Client: My target is a DUF6881 domain-containing protein from Actinomyces: MRYQFVEWLHEFDSEPVAIIQELTDDGWEVRKIEVFPGGSVGLASSRGESGGSALAELSSPDLDAINRSPEFNGVAIGPRLFEALWREASRARPRP

My starting antibody Fv is: VH: QVQLQESGPGLVKPSETLSLTCTVSGFSVSGHGLHWVRQAPGKGLEWLGVISPLGITFYNTPFTSRLTISVDTSKNQFSLKLSSVTAADTAVYYCARFHGKALDHWGQGTLVTVSS VL: EIVLTQSPDFQSVTPKEKVTITCRASQSVGDNLHWYQQKPDQSPKLLIKHASTLHSGIPSRFSGSGSGTDFTLTINSLEAEDAATYYCQQFYLYPNTFGQGTKLEIK

Folding the sequences together gives this model.
């Protein structure tokens, strides 16, 4: 499993500003947190979805590919930090 | 013109809490990752942690129980608190901004000495 | 944690010489490696980002190369003001880490 925290620098109101992922080693999303402007969240996993978020149907790019784009800033994180973020996001108000 | 400036007490007693503030101008604290880095006298740079634009914090492993990084958007400032300090925490403390994939602007640094 | 090991720790240099400093990562960081210069009693200054991209305002005598685990900072014609300590930093994995530094002095 790989875990990454990706910031998306944009001015849209309807797109996430942070994407936090649990991935298989070959890049398939297992769980995802999307954080939207204003602080609302979307969650996705095999057990369910909320806030309009869904697991990707394609393998995610690696961090090198993500970081070549000026609008994304990605960093790898550990599994314990991901679990803390997942639990916090699960208590947050879902995106309408 | 982007500027960052550290401020706080230069002397802290052992076991107490080190508290620093970074005042920024030329950009908003809410738009960038904001980092703290320190350098013990004669030593290299040590990354302490970051607060993301969303208020999510990541701390270097030795500091997870002692370090708090926070932001005050109304004052355009962010802060560091390090509890239970010892002489090993004597260092120059820098605040820095993440922009364009790296730490592109740094404060001038402030020396904090931990001594009885 | 990713350990960055710089080489050499210290080098005494003559102006106009070519200087090469290396940084080796304990695991691949792709291109997510940056170089900083720190002159005595000053804050670090960003030189090179993403292994090879020169930061705005940095003289063209500085260049960077490498990817994965092996990286190089080059100063093609050293000037006296280049006497400083140089640090590599990775931004691939939290916690971020710095190399131990390479100090350049003028002979």
């Amino acid at each position: 499993m790989r875990y990454q925290f990706v910031e998306w620098l944009h001015e849209f109101d309807s797109e996430p500003v942070a994407i936090i992922q649990e991935l298989t080693d070959d890049g398939w999303e297992v769980r995802k947190i999307e954080v939207f402007p204003g602080g609302s969240v979307g969650l996705a996993s095999s057990r369910g979805e909320s806030g309009g978020s869904a697991l990707a149907e394609l393998s995610s790019p690696d961090l090198d590919a993500i970081n070549r784009s000026p609008e994304f800033n990605g960093v790898a994180i550990g599994p314990r930090l991901f679990e803390a973020l997942w639990r916090e996001a699960s208590r947050a108000r879902p995106r309408p | 013109q982007v500027q960052l400036q550290e401020s706080g007490p230069g002397l802290v007693k052992p076991s107490e809490t080190l508290s620093l503030t970074c005042t920024v101008s030329g950009f908003s604290v809410s738009g960038h990752g904001l980092h703290w880095v320190r350098q013990a006298p004669g030593k290299g740079l040590e990354w302490l942690g970051v607060i993301s634009p969303l208020g999510i914090t990541f701390y270097n492993t030795p500091f997870t129980s002692r370090l708090t990084i926070s932001v005050d958007t109304s004052k355009n400032q962010f802060s560091l608190k390090l509890s239970s300090v010892t002489a090993a925490d004597t260092a120059v403390y820098y605040c820095a901004r993440f922009h364009g994939k790296a730490l592109d602007h740094w404060g001038q640094g402030t020396l904090v000495t931990v001594s009885s | 944690e990713i350990v960055l090991t710089q080489s050499p720790d210290f080098q005494s240099v003559t102006p106009k010489e070519k200087v090469t400093i290396t940084c080796r990562a304990s695991q691949s960081v792709g291109d997510n490696l940056h170089w900083y210069q720190q002159k005595p009693d000053q804050s670090p200054k960003l030189l090179i980002k993403h292994a090879s991209t020169l930061h705005s305002g940095i003289p063209s005598r500085f260049s960077g190369s490498g990817s994965g685990t092996d990286f190089t900072l080059t100063i093609n014609s050293l000037e006296a003001e280049d006497a400083a300590t140089y640090y590599c930093q990775q931004f691939y994995l939290y916690p971020n880490t710095f190399g131990q530094g390479t100090k350049l002095e003028i002979k």

Where do they meet?

Consultant: The structures and outcomes here are computed predictions, not measurements. Numbering is sequential along each chain. Heavy CDR-H2 covers a hydrophobic target patch including F5, L81 and L85, beside acidic E7. Heavy K101 hydrogen-bonds to target N73 and the backbone of N67, S69 and F72. Light Y92 and Y94 pair their backbones with that of target A76.

Client: If we introduce F to Y at heavy position 58, F to L at heavy 98 and Y to L at light 94, should we expect improvement?

Consultant: No, expect a large decline. Originally, heavy F58 rests against target F5, I77 and L81, heavy F98 against N73, and light Y94 against V75. The variant cannot be placed reliably, and no single replacement can be blamed.

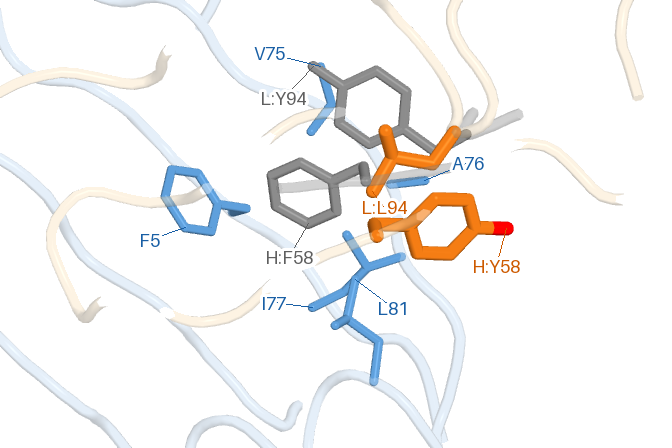
Heavy F58 to Y and light Y94 to L near target F5, V75 and L81, with old side chains gray, new ones orange and target residues blue. In every panel, a dashed line is a polar contact in that particular model; the text follows the consensus of the predictions, so the two can differ.

Client: Does combining F to I at heavy 58, G to N at light 30 and Y to L at light 92 hurt binding?

Consultant: Yes, predicted binding falls sharply. In the starting design, light Y92 lies against target L63 and light G30 grazes D64. Losing two aromatic rings may matter, but there is no dependable pose to confirm it.

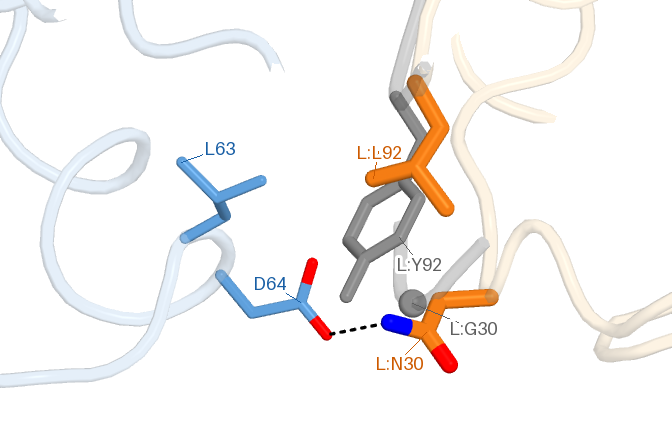
Light Y92 to L and G30 to N, with target L63 and D64.

Client: True or false: I to F at heavy 56 with N to S at light 32 would cost binding.

Consultant: False; predicted binding rises greatly, making this the best design so far. Heavy F56 keeps target F5 and L85 and adds I20, while heavy S52 gains a hydrogen bond to E7. Light 32 gives up its hydrogen bonds to target D64 and N67. The ring plausibly fills the patch better, though neither replacement is tested alone.

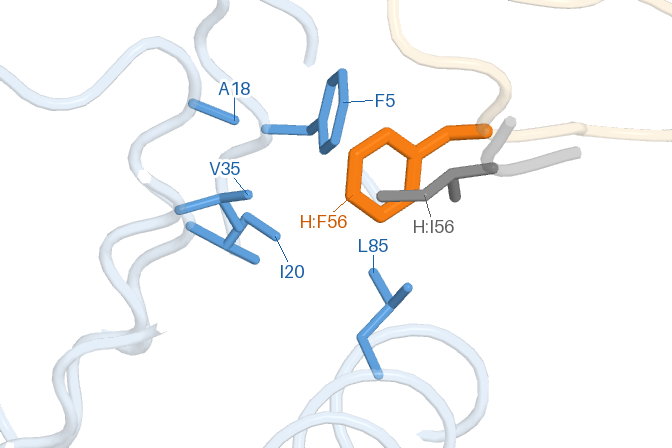
Heavy I56 to F among target F5, I20, V35 and L85.

Client: Building on that, should S to R at light 32 with F to Y at light 91 help?

Consultant: No, expect a steep decline. Light R32 turns a glancing contact into a salt bridge with target D64, but light 91 no longer brushes G74, and heavy F98 loses N73. The added bulk may disturb neighboring packing.

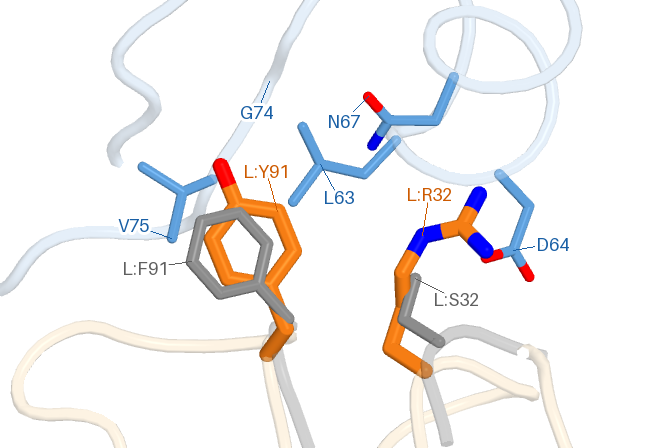
Light S32 to R and F91 to Y, near target D64, N67 and V75.

Client: Do S to K at heavy 52, P to A at heavy 53 and F to Y at heavy 56 hurt?

Consultant: No, predicted binding is essentially unchanged. Heavy 52 trades its hydrogen bond with target E7 for a salt bridge, heavy 53 still only skims E7, and heavy Y56 keeps F5 and L85 while exchanging I20 for V35. None is carried forward.

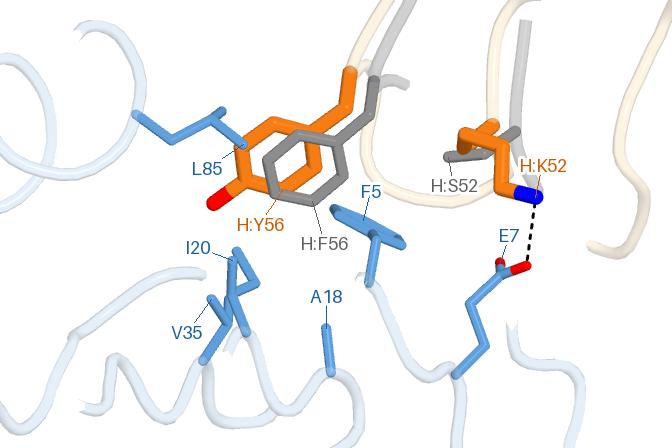
Heavy F56 to Y and S52 to K, with target F5, E7, V35 and L85.

Client: True or false: Y in place of K at heavy 101 would cost binding.

Consultant: True, much of the predicted binding is lost. Lysine's slender, charged tip suits the backbone oxygens of target N67, S69 and F72. Tyrosine probably cannot reproduce that network, although its placement is uncertain.

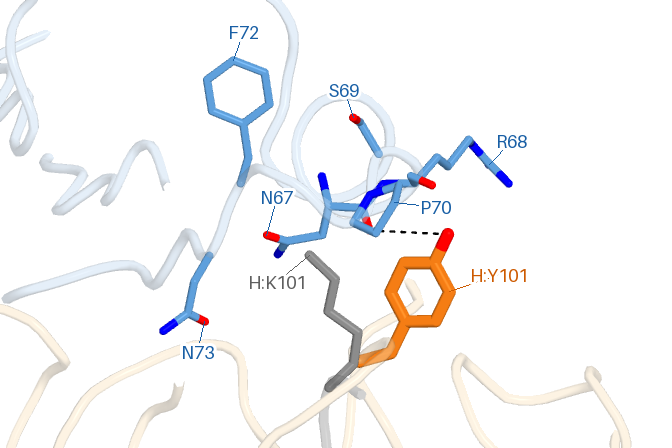
Heavy K101 to Y beside target N67, S69, F72 and N73.

Client: If we introduce just F to Y at heavy 58 and F to L at heavy 98, should the binder improve?

Consultant: No, expect a large decline, with no trustworthy pose. The phenylalanines contact target F5, L81 and N73. A hydroxyl may suit the hydrophobic patch poorly, or leucine may cover N73 less well; this trial cannot separate the two.

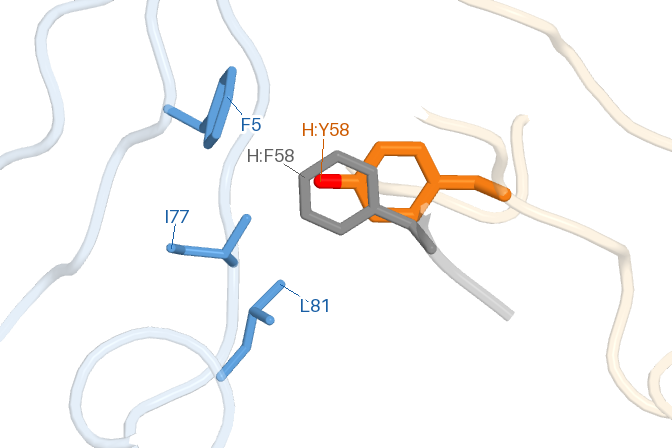
Heavy F58 to Y with target F5, I77 and L81.

Client: Does Y to W at light 92 hurt binding?

Consultant: No, modelled binding stays about level, and tyrosine stays. Both rings lie against target L63, and the backbone bond to A76 survives, while other packing shifts from A76 to D64. Either aromatic seems to fit.

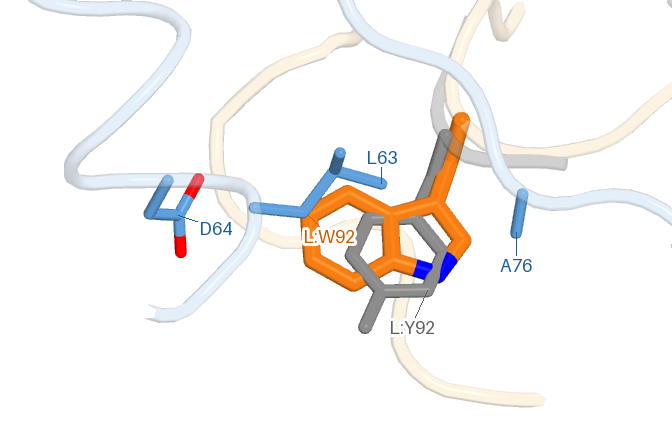
Light Y92 to W near target L63, D64 and A76.

Client: True or false: F to E at heavy 56 with K to L at heavy 101 would cost binding.

Consultant: True, the predicted loss is large. The new contacts are uncertain, but chemistry suggests two problems: glutamate brings charge to target F5, I20 and L85, and leucine's side chain cannot make lysine's hydrogen bonds.

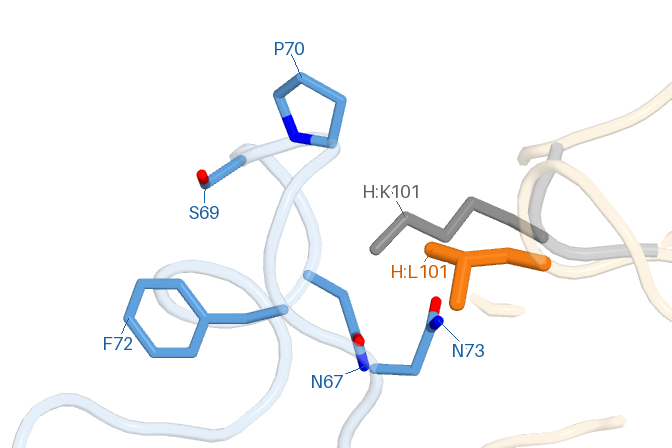
Heavy K101 to L, laid onto the earlier design's pose, with target N67, S69, F72 and N73.

Client: Should we expect improvement from Y to W at light 94?

Consultant: No, expect a sharp decline. Tryptophan keeps target V75 and the A76 backbone bond and adds I77, while heavy F56 loses I20. Its bulk might shift the binder, but the contacts do not explain so large a drop.

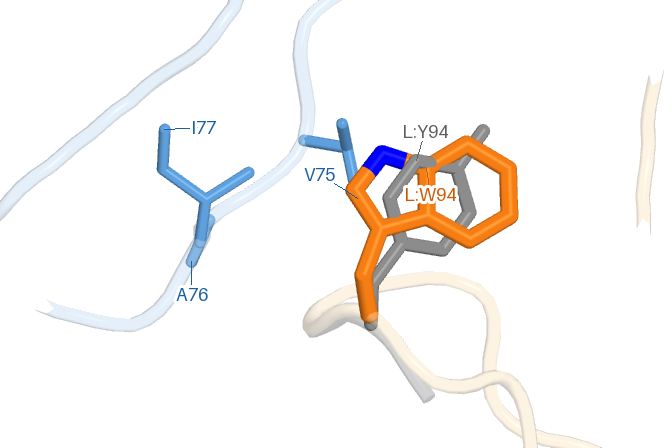
Light Y94 to W beside target V75, A76 and I77.

Client: Does P to R at heavy 53 hurt?

Consultant: No, it is predicted to help, and joins the best design so far. Proline only grazes target E7; arginine forms a salt bridge with it, hydrogen-bonds to the W8 and V17 backbones, and leans on L9. That apparently outweighs losing heavy S52's bond to E7.

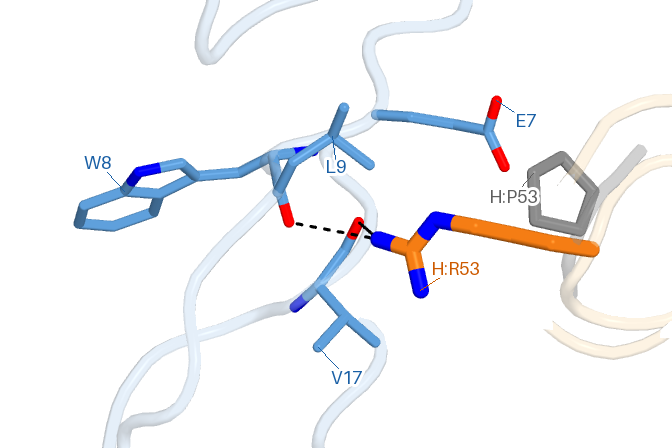
Heavy P53 to R with target E7, W8, L9 and V17.

Client: True or false: F to T at light 91 with Y to I at light 94 would cost binding.

Consultant: False; predicted binding is retained, though neither is kept. Light 91 remains marginal, and light I94 preserves target V75 and the A76 bond while adding I77. Heavy F56 loses target I20 and heavy F98 loses N73, so those losses alone probably do not explain the earlier declines.

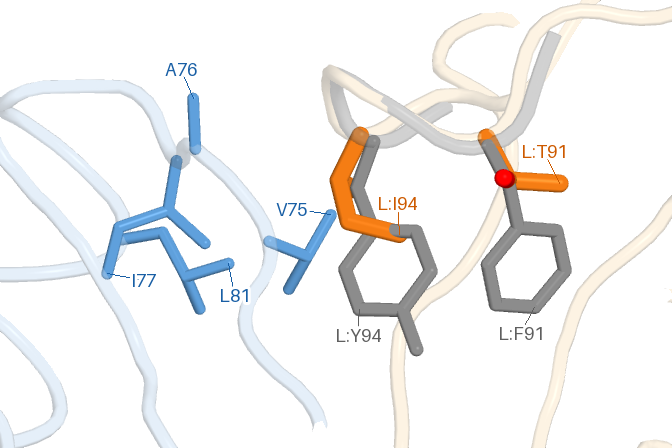
Light Y94 to I and F91 to T, near target V75, A76 and I77.

Client: If we introduce K to R at heavy 101, should the binder improve?

Consultant: No, expect a decline. Arginine hydrogen-bonds to target N67, N73 and the G74 backbone, but abandons lysine's backbone bonds to N67, S69 and F72. Light D31 also loses its bond to target D64. Positive charge alone seems insufficient.

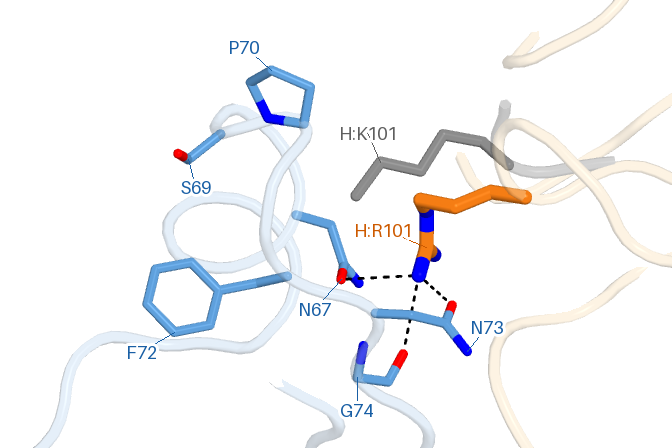
Heavy K101 to R among target N67, S69, F72, N73 and G74.

Client: Do D to S at light 31 and L to A at light 93 hurt?

Consultant: No, computed binding is essentially unchanged, and the pair is not adopted. Light 31 keeps its backbone bond to target D64. Light A93 still touches target A76 but no longer reaches I77, a contact that appears dispensable.

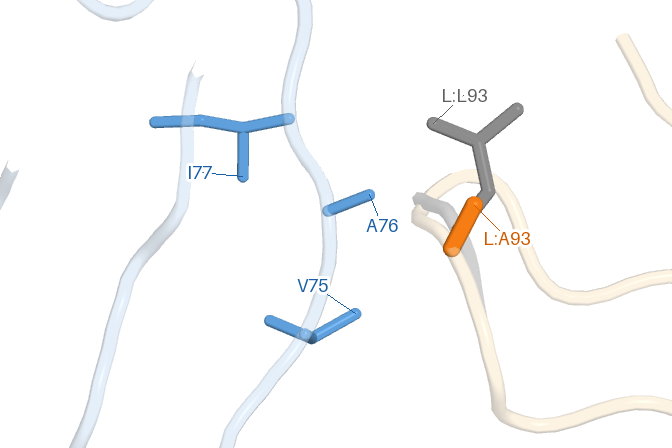
Light L93 to A beside target V75, A76 and I77.

Client: True or false: L to S at heavy 54, S to T at light 32 and L to A at light 93 would cost binding.

Consultant: False; predicted binding improves, and all three are kept. Heavy 54 exchanges packing against target V17 and A18 for backbone and side-chain hydrogen bonds to E7. Heavy S52 and the heavy R53 backbone also gain bonds to E7, though R53 loses target W8. Light T32 merely brushes target D64, light D31 loses its bond there, and light A93 loses I77. The E7 network is the likeliest explanation, but no replacement is isolated.

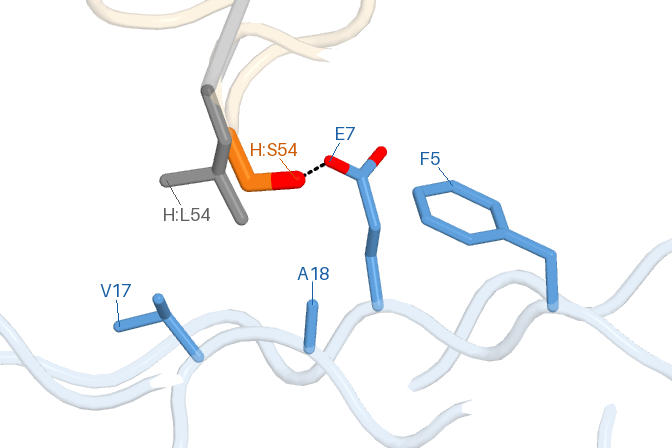
Heavy L54 to S with target F5, E7, V17 and A18.

Client: Which variant ranks highest overall?

Consultant: The one carrying heavy R53, S54 and F56 with light T32 and A93, predicted to bind far better than the start: VH: QVQLQESGPGLVKPSETLSLTCTVSGFSVSGHGLHWVRQAPGKGLEWLGVISRSGFTFYNTPFTSRLTISVDTSKNQFSLKLSSVTAADTAVYYCARFHGKALDHWGQGTLVTVSS VL: EIVLTQSPDFQSVTPKEKVTITCRASQSVGDTLHWYQQKPDQSPKLLIKHASTLHSGIPSRFSGSGSGTDFTLTINSLEAEDAATYYCQQFYAYPNTFGQGTKLEIK

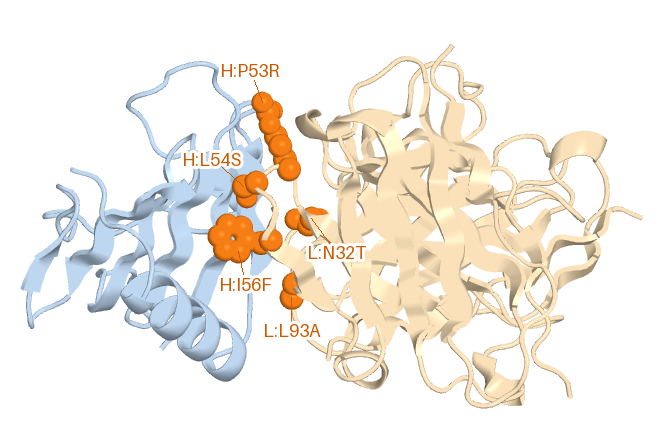
The final complex, target pale blue and binder pale orange, with side chains that differ from the start as orange spheres.

Client: What does this target want from a binder?

Consultant: The predictions favor aromatic rings at heavy 56 and 58 over target F5, L81 and L85, and hydrogen-bond donors at heavy 52 to 54 around E7. They most clearly favor lysine at heavy 101, where even arginine falls short. Light 92 and 94 should keep their backbone pairing with target A76, with an aromatic at 92 and tyrosine, or perhaps isoleucine, at 94. Small residues appear sufficient at light 32 and 93.

They argue against tryptophan at light 94 and against replacing heavy F58 and F98 together. Glutamate at heavy 56 and arginine at light 32 are also suspect, though each appears only alongside another replacement.